# Side-chain swaps in a minibinder against glycerol dehydratase

The binder covered a surface of loops, strand edges and the end of a helix on glycerol dehydratase from Eubacteriales Family XIII. Incertae Sedis.

Target sequence, possibly a single domain: MLISEGSKPAIMIHVNEKFGGENILDQICHGIEEEGIPYEVKVVNGRDHIAMAYEACQTSRLGVGIGITEGYIALHYEKLEAESPLFCISTHEDMEKIRSMGTNGARLVKRMPFKNLRE

Starting binder: EEEEEEEELELYEIESMSDEELADQLIRLFATEEDEPVMKLMFRIINEGYKRMGEEEFQELYEERREQQ

In silico complex, binder last:
């Protein structure tokens, strides 16, 4: 038996240090939890939600990353170009759409149809 | 038009698919998952399925088709 405590398969969520919206993070995490997928949260020193999401998905063993700043949330996937996240929304959206960012991260892992964020 | 307005051509072809073809194509695209054009096509198929029958019913059809794979 090897005690490999390396990275576990998980959606990676990067939040910047100045992020004060714990309710937003909670909603995203609940969306992932409802779909039954593991996730991990890391505080990073970044200001660009897209770049943060891209780095997150590149480190995620599930290939899915979320970047959260004070103003924006991006959901990214390891096979997409860095400048082109799968979804990007404002943190001023209603909480259902914010939760759906987490849901869609999990649905990407599960290969399930995404919830509609584009109206 | 022949500039492969791939989006317009893809949309027309998607609208021509049966409900089962929509679900089957989405299953295939998730197995490919290679780049942005694939993701855009997935969004259009999902949107069409949702338009026809709503999120719950399309998701159920998708799951049924996947179980039969």
């Amino acid at each position: 038996m090897l005690i490999s405590e390396g990275s576990k398969p998980a959606i990676m969520i990067h939040v910047n240090e100045k992020f004060g919206g714990e309710n937003i993070l909670d909603q995203i995490c609940h969306g992932i939890e409802e779909e039954g997928i593991p996730y991990e949260v890391k505080v990073v020193n970044g200001r660009d939600h897209i770049a943060m999401a891209y780095e997150a998905c590149q480190t995620s063993r599930l290939g899915v990353g979320i970047g959260i700043t004070e103003g924006y949330i991006a959901l990214h996937y390891e096979k997409l170009e860095a400048e082109s996240p799968l979804f990007c929304i404002s943190t001023h959206e209603d909480m259902e759409k914010i939760r759906s960012m987490g849901t869609n991260g999990a649905r990407l892992v599960k290969r399930m149809p995404f919830k509609n964020l584009r109206e | 038009e022949e500039e492969e307005e791939e989006e317009e051509l893809e949309l027309y072809e998607i609208e021509s698919m049966s409900d089962e073809e929509l679900a089957d194509q989405l299953i295939r695209l998730f197995a490919t998952e290679e780049d942005e054009p694939v993701m855009k096509l997935m969004f259009r198929i999902i949107n069409e399925g949702y338009k026809r029958m709503g999120e719950e019913e399309f998701q159920e059809l998708y799951e049924e088709r996947r179980e039969q794979q």

All structures and changes in binding were computed, and none was measured. Each trial modified the best design so far, called the template. Below, residues numbered up to 69 belong to the binder, and higher numbers to the target.

## 1. M39W, Y50V, R66E

Binder Met39 lay against target Tyr77 and Leu86. Tyr50 touched Pro113 and hydrogen-bonded to the Phe114 backbone, while Arg66 bonded to the backbone of Lys110 and Arg111. Predicted affinity decreased sharply, and the swaps were discarded. The variant could not be placed reliably, so contacts could not explain the result.

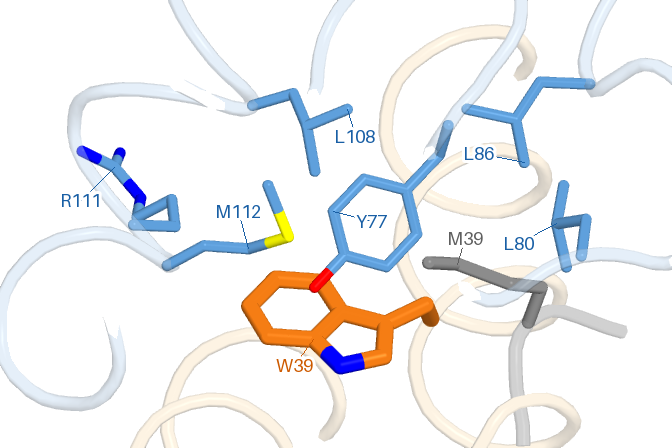
M39W beside target Tyr77, Leu86 and Leu108, with the old side chain gray, the new one orange and target residues blue. Here and below, any dashes link polar atoms that lie close in one sampled model; the description keeps to bonds found in a majority of the models.

## 2. F43W

Binder Phe43, on helix 3, rested on target Leu86, Phe87 and Phe114. Swapping it caused a large decrease in predicted affinity, and the template stood. Trp43 missed Leu86, and binder Met39 traded Tyr77 for Phe114. The larger indole probably fitted this hydrophobic patch poorly.

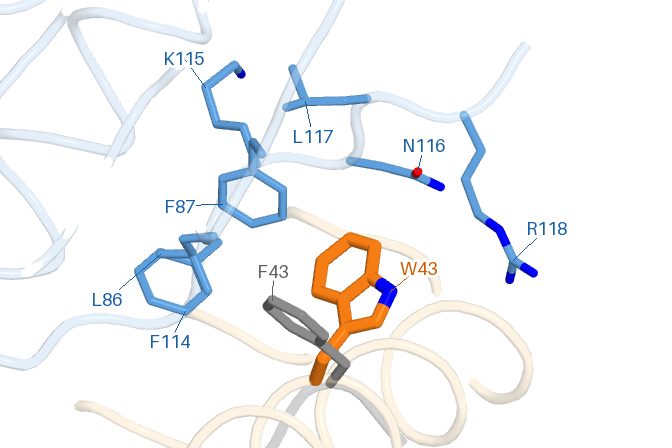
F43W with target Leu86, Phe87 and Phe114.

## 3. D35N, E36A, I46Q

Binder Asp35 grazed target Lys79 and Leu80, Glu36 hydrogen-bonded to Ser84, and Ile46 contacted Pro113 and Phe114. Predicted affinity was essentially unchanged, so the template was retained. Gln46 kept both contacts and added a hydrogen bond to the Phe114 backbone, while Asn35 and Ala36 only brushed Leu80. Losing the Ser84 bond and the salt bridge from binder Glu55 to Lys115 may have offset that gain.

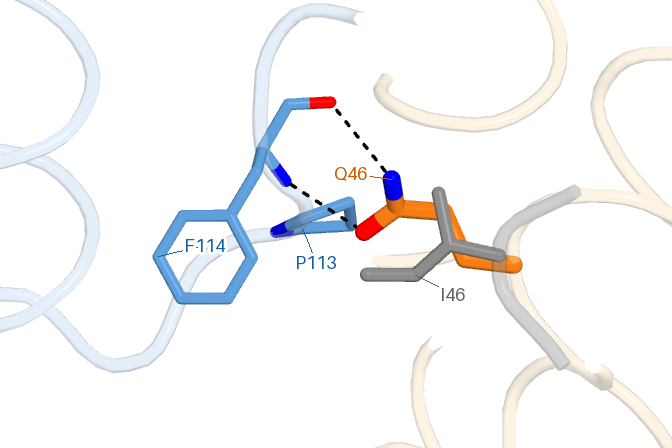
I46Q next to target Pro113 and Phe114.

## 4. E34L

Glu34, in a binder loop, formed a salt bridge with target Lys79. Predicted affinity increased with leucine, and this variant became the template. Leu34 lay against Tyr77 and Arg111, and binder Phe30 gained a backbone hydrogen bond to Arg111. Covering an aromatic ring and arginine's aliphatic stem was probably worth more than a salt bridge competing with water.

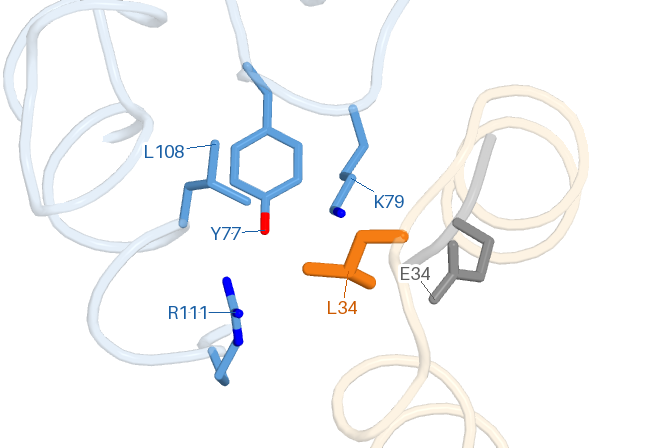
E34L among target Tyr77, Lys79, Leu108 and Arg111.

## 5. F30M, M39I, R66E

Besides its backbone bond, binder Phe30 contacted target Arg111, Met112 and Phe114. Met39 touched Tyr77 and Leu86, and Arg66 bonded to the Lys110 and Arg111 backbone. A steep decrease in predicted affinity ruled out this set. Met30 lost Met112 and the backbone bond, Ile39 exchanged Tyr77 for Leu80, and Glu66 scarcely reached Arg111. Glutamate cannot donate hydrogen bonds to backbone carbonyls as arginine does, although any of the swaps could have contributed.

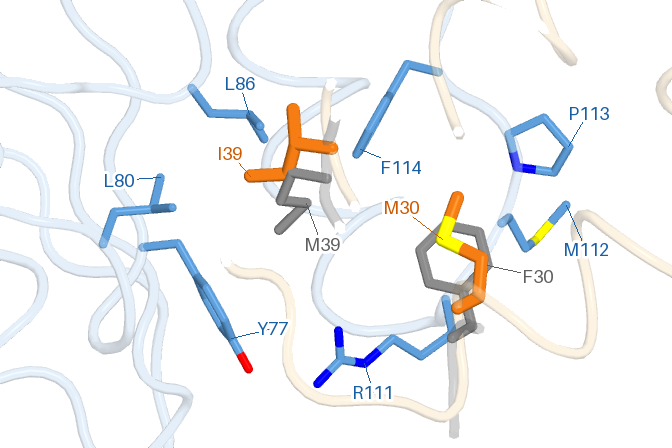
F30M and M39I with target Tyr77, Leu86, Arg111 and Phe114.

## 6. I46F, E55A, E63F

In the template, Ile46 touched target Pro113, Glu55 skimmed Lys115 and Asn116, and Glu63 rested on Met112. Predicted affinity decreased greatly, and the swaps were dropped. No dependable arrangement of the complex emerged, leaving the cause unresolved.

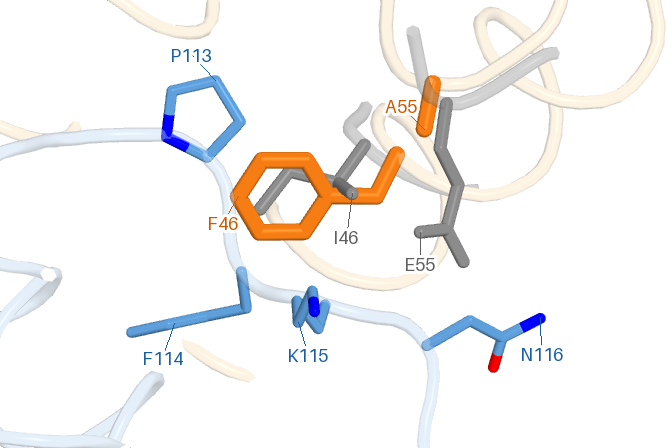
I46F and E55A near target Pro113, Phe114, Lys115 and Asn116.

## 7. D35S, E36D, Y62W

Binder Asp35 lightly touched target Lys79 and Leu80, and Glu36 grazed Leu80 and Ser84. Tyr62 contacted Met112 and Pro113 and hydrogen-bonded to the Arg111 backbone. The combination strongly decreased predicted affinity and was not kept. Ser35 remained peripheral, but Asp36 met Leu80 and bonded to the Glu81 backbone, bringing two negative charges together. Trp62 lay along Arg111, Met112 and Pro113 without tyrosine's hydrogen bond, and binder Phe30 lost its own bond and its Phe114 contact. Repulsion and the missing bonds may both have mattered.

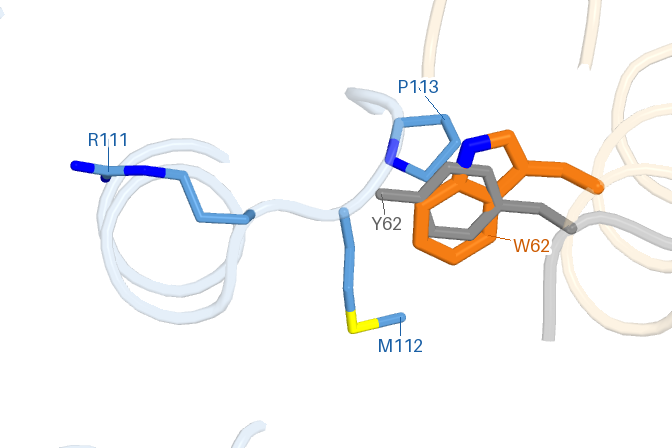
Y62W against target Arg111, Met112 and Pro113.

## 8. F30Y, L34M, E63W

Binder Phe30 covered target Arg111, Met112 and Phe114, Leu34 met Tyr77 and Arg111, and Glu63 touched Met112. The template stayed, because predicted affinity decreased substantially. Tyr30 bonded to the Met112 backbone but lost Phe114 and the Arg111 bond. Met34 added Leu108, Trp63 stayed on Met112, and binder Gln59 lost a hydrogen bond to Arg107. The added hydroxyl may have displaced the ring at position 30, but no variant isolated it.

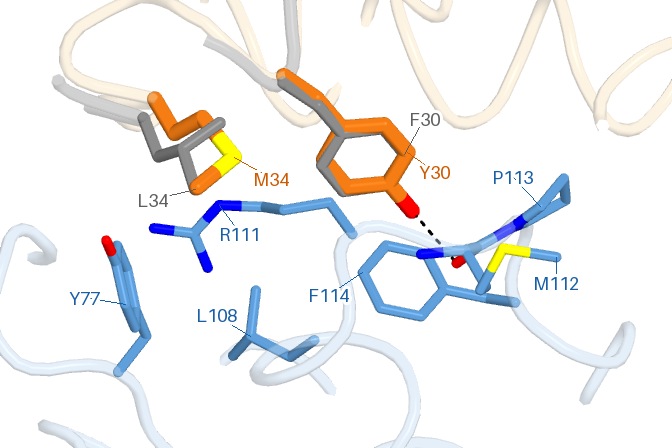
F30Y and L34M with target Tyr77, Leu108, Arg111, Met112 and Phe114.

## 9. D35G, F43G, Q59K

Binder Asp35 brushed target Lys79 and Leu80, Phe43 covered Leu86, Phe87 and Phe114, and Gln59 bonded to Arg107 and touched Pro113. Predicted affinity decreased, and the variant was set aside. Gly35 grazed Leu80, Gly43 made no lasting contact, and Lys59 lay on Met112 near the like-charged Arg107. Removing the phenyl ring plausibly cost hydrophobic packing, and glycine may also have loosened helix 3.

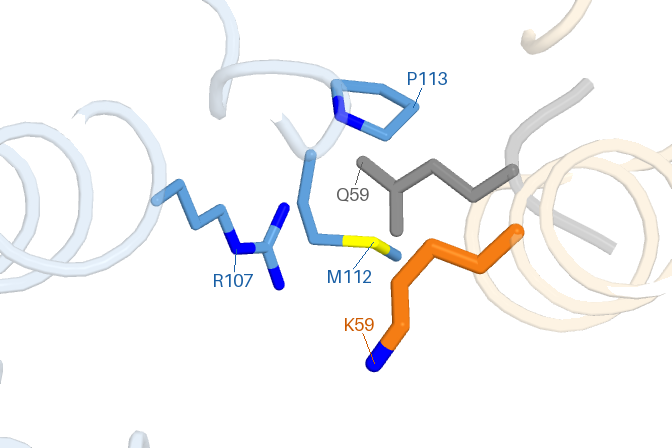
Q59K near target Arg107, Met112 and Pro113.

## 10. E5R

Glu5, on binder helix 1, had no stable target contact. Reversing its charge left predicted affinity about level and the template in place. Arg5 also stayed off the interface, which probably explains the result.

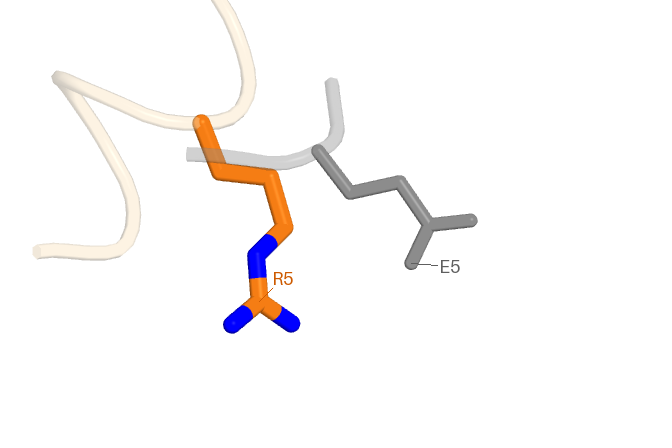
E5R, with no target residue close enough to draw.

## 11. L26I, F43W, E63Q

Binder Leu26 contacted target Pro113, Phe43 lay on Leu86, Phe87 and Phe114, and Glu63 met Met112. These swaps decreased predicted affinity and were rejected. Gln63 kept Met112, but Ile26 hardly reached Pro113, and hydrogen bonds from Phe30 to Arg111 and Gln59 to Arg107 disappeared. Trp43 again missed Leu86, consistent with the poor fit inferred in trial 2.

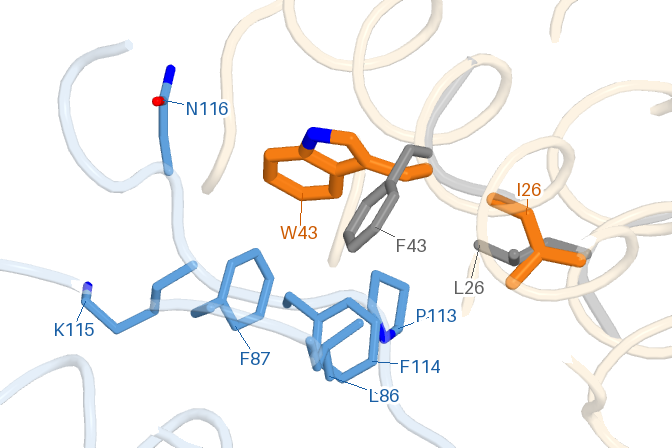
F43W and L26I with target Leu86, Phe87, Pro113 and Phe114.

## 12. M39F, M42I, I46Q

Along binder helix 3, Met39 touched target Tyr77 and Leu86, Met42 touched Phe114, and Ile46 touched Pro113. An increase in predicted affinity made this variant the template. Phe39 kept methionine's partners and added Leu80, Leu108 and Phe114. Ile42 stayed on Phe114, while Gln46 lay against that residue and bonded to its backbone. Binder Phe30 gained Pro113 but lost its Arg111 bond. Fuller packing of the hydrophobic patch by Phe39 is a plausible reason, although the swaps were not separated.

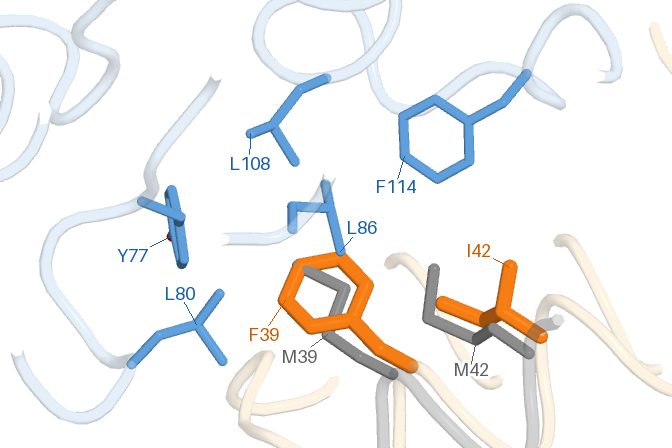
M39F and M42I among target Tyr77, Leu80, Leu86, Leu108 and Phe114.

## 13. D35T, N47D, Q59K

Binder Asp35 skimmed target Leu80, Asn47 had no persistent partner, and Gln59 bonded to Arg107 and touched Met112. Predicted affinity hardly moved, and the swaps were not adopted. Thr35 still grazed Leu80, Asp47 formed a salt bridge with Arg118, and Lys59 lay against Met112 and the positive Arg107. The charge effects may have cancelled, or each may have been small.

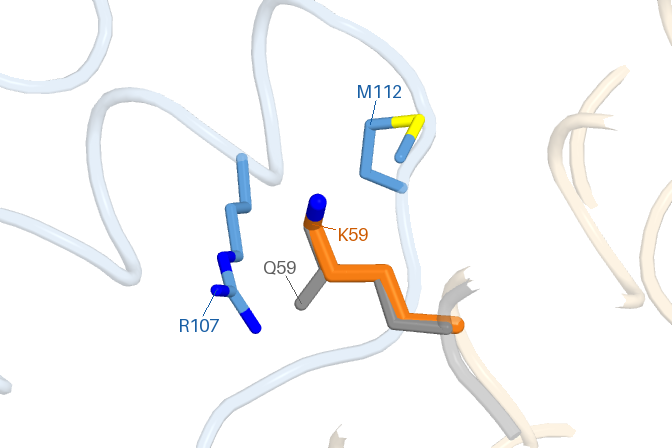
Q59K beside target Arg107 and Met112.

## 14. E7L

Binder Glu7, on helix 1, made no consistent contact with the target. Predicted affinity was similar after the swap, so the template remained. Leu7 found no partner either, presumably because it was too distant.

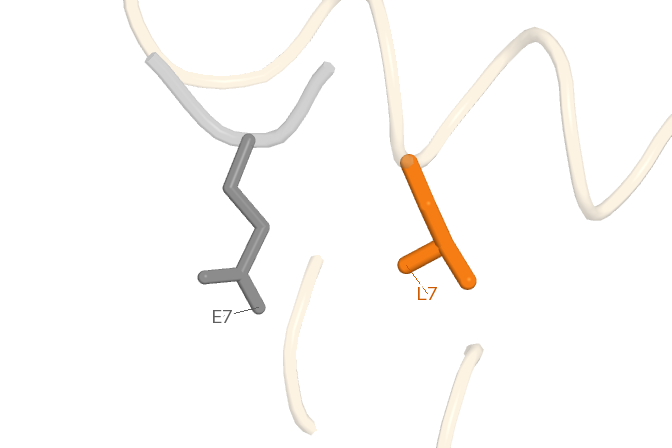
E7L, with the old binder overlaid on the new pose and no target residue near enough to draw.

## 15. P37R

Pro37, early in binder helix 3, lacked a regular target partner. No appreciable change in predicted affinity followed, and proline was kept. Arg37 likewise did not engage the target, suggesting that this position contributed little to the interface.

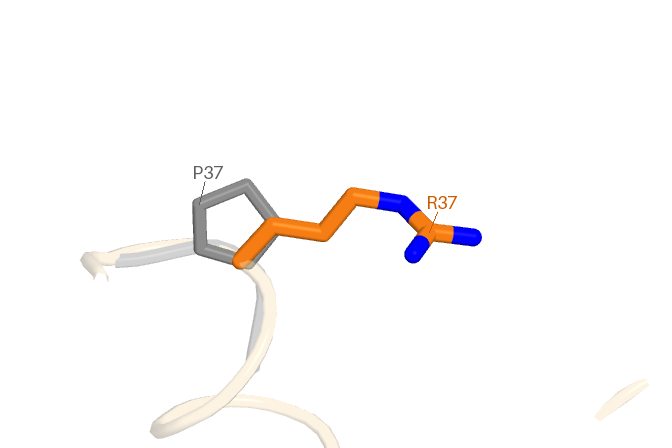
P37R, with no target residue within drawing range.

## 16. Q59K

Gln59, on binder helix 4, hydrogen-bonded to target Arg107 and rested on Met112. With this swap alone, predicted affinity held roughly steady, and the template was unchanged. Lys59 lost the bond and sat near a like charge, but packed against both Arg107 and Met112. The bond therefore appeared dispensable, which points toward F43G as the likelier cause of the decrease in trial 9.

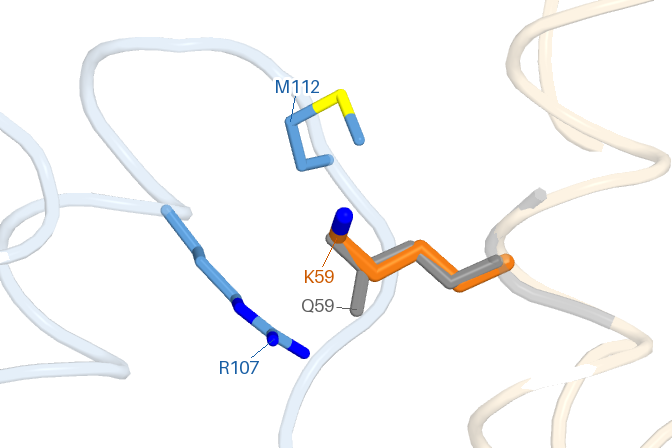
Q59K with target Arg107 and Met112.

## The final design and what the target favors

The best design came from trial 12 and carried E34L, M39F, M42I and I46Q. Its interface was modelled with confidence, and its predicted affinity was far above that of the start.

Final binder: EEEEEEEELELYEIESMSDEELADQLIRLFATELDEPVFKLIFRIQNEGYKRMGEEEFQELYEERREQQ

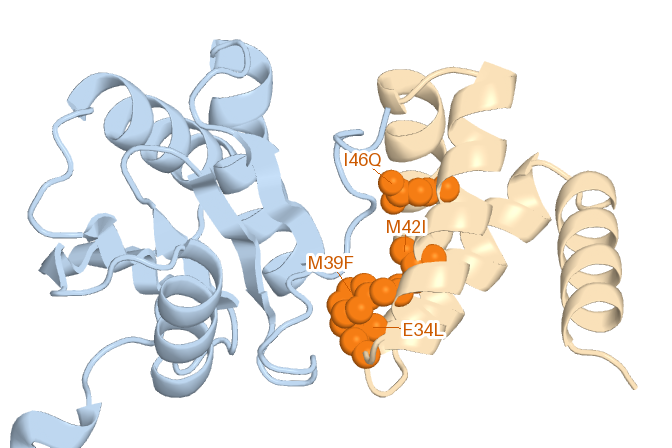
The final complex, with the target pale blue, the binder pale orange and the side chains changed from the start as orange spheres.

The predictions favored hydrophobic coverage of target Tyr77, Leu80, Leu86, Phe87, Leu108 and Phe114. The binder supplied this with leucine at 34, phenylalanine at 39 and 43, and isoleucine at 42. Binder Leu26 rested on Pro113, and Phe30 spanned the target loop from Arg111 to Phe114.

Around this core, the favored design offered hydrogen bonds to that loop's backbone: Gln46 and Tyr50 to Phe114, Tyr62 to Arg111, and Arg66 to Lys110 and Arg111. Binder positions 5, 7, 37 and 59 tolerated the single swaps tried.

The predictions argued most directly against tryptophan at 43. With less certainty, because those swaps came in groups, they also disfavored glycine at 43, replacing Phe30, Tyr50, Tyr62 or Arg66, adding aromatic bulk at 46 or 63, and placing an acidic side chain close to target Glu81.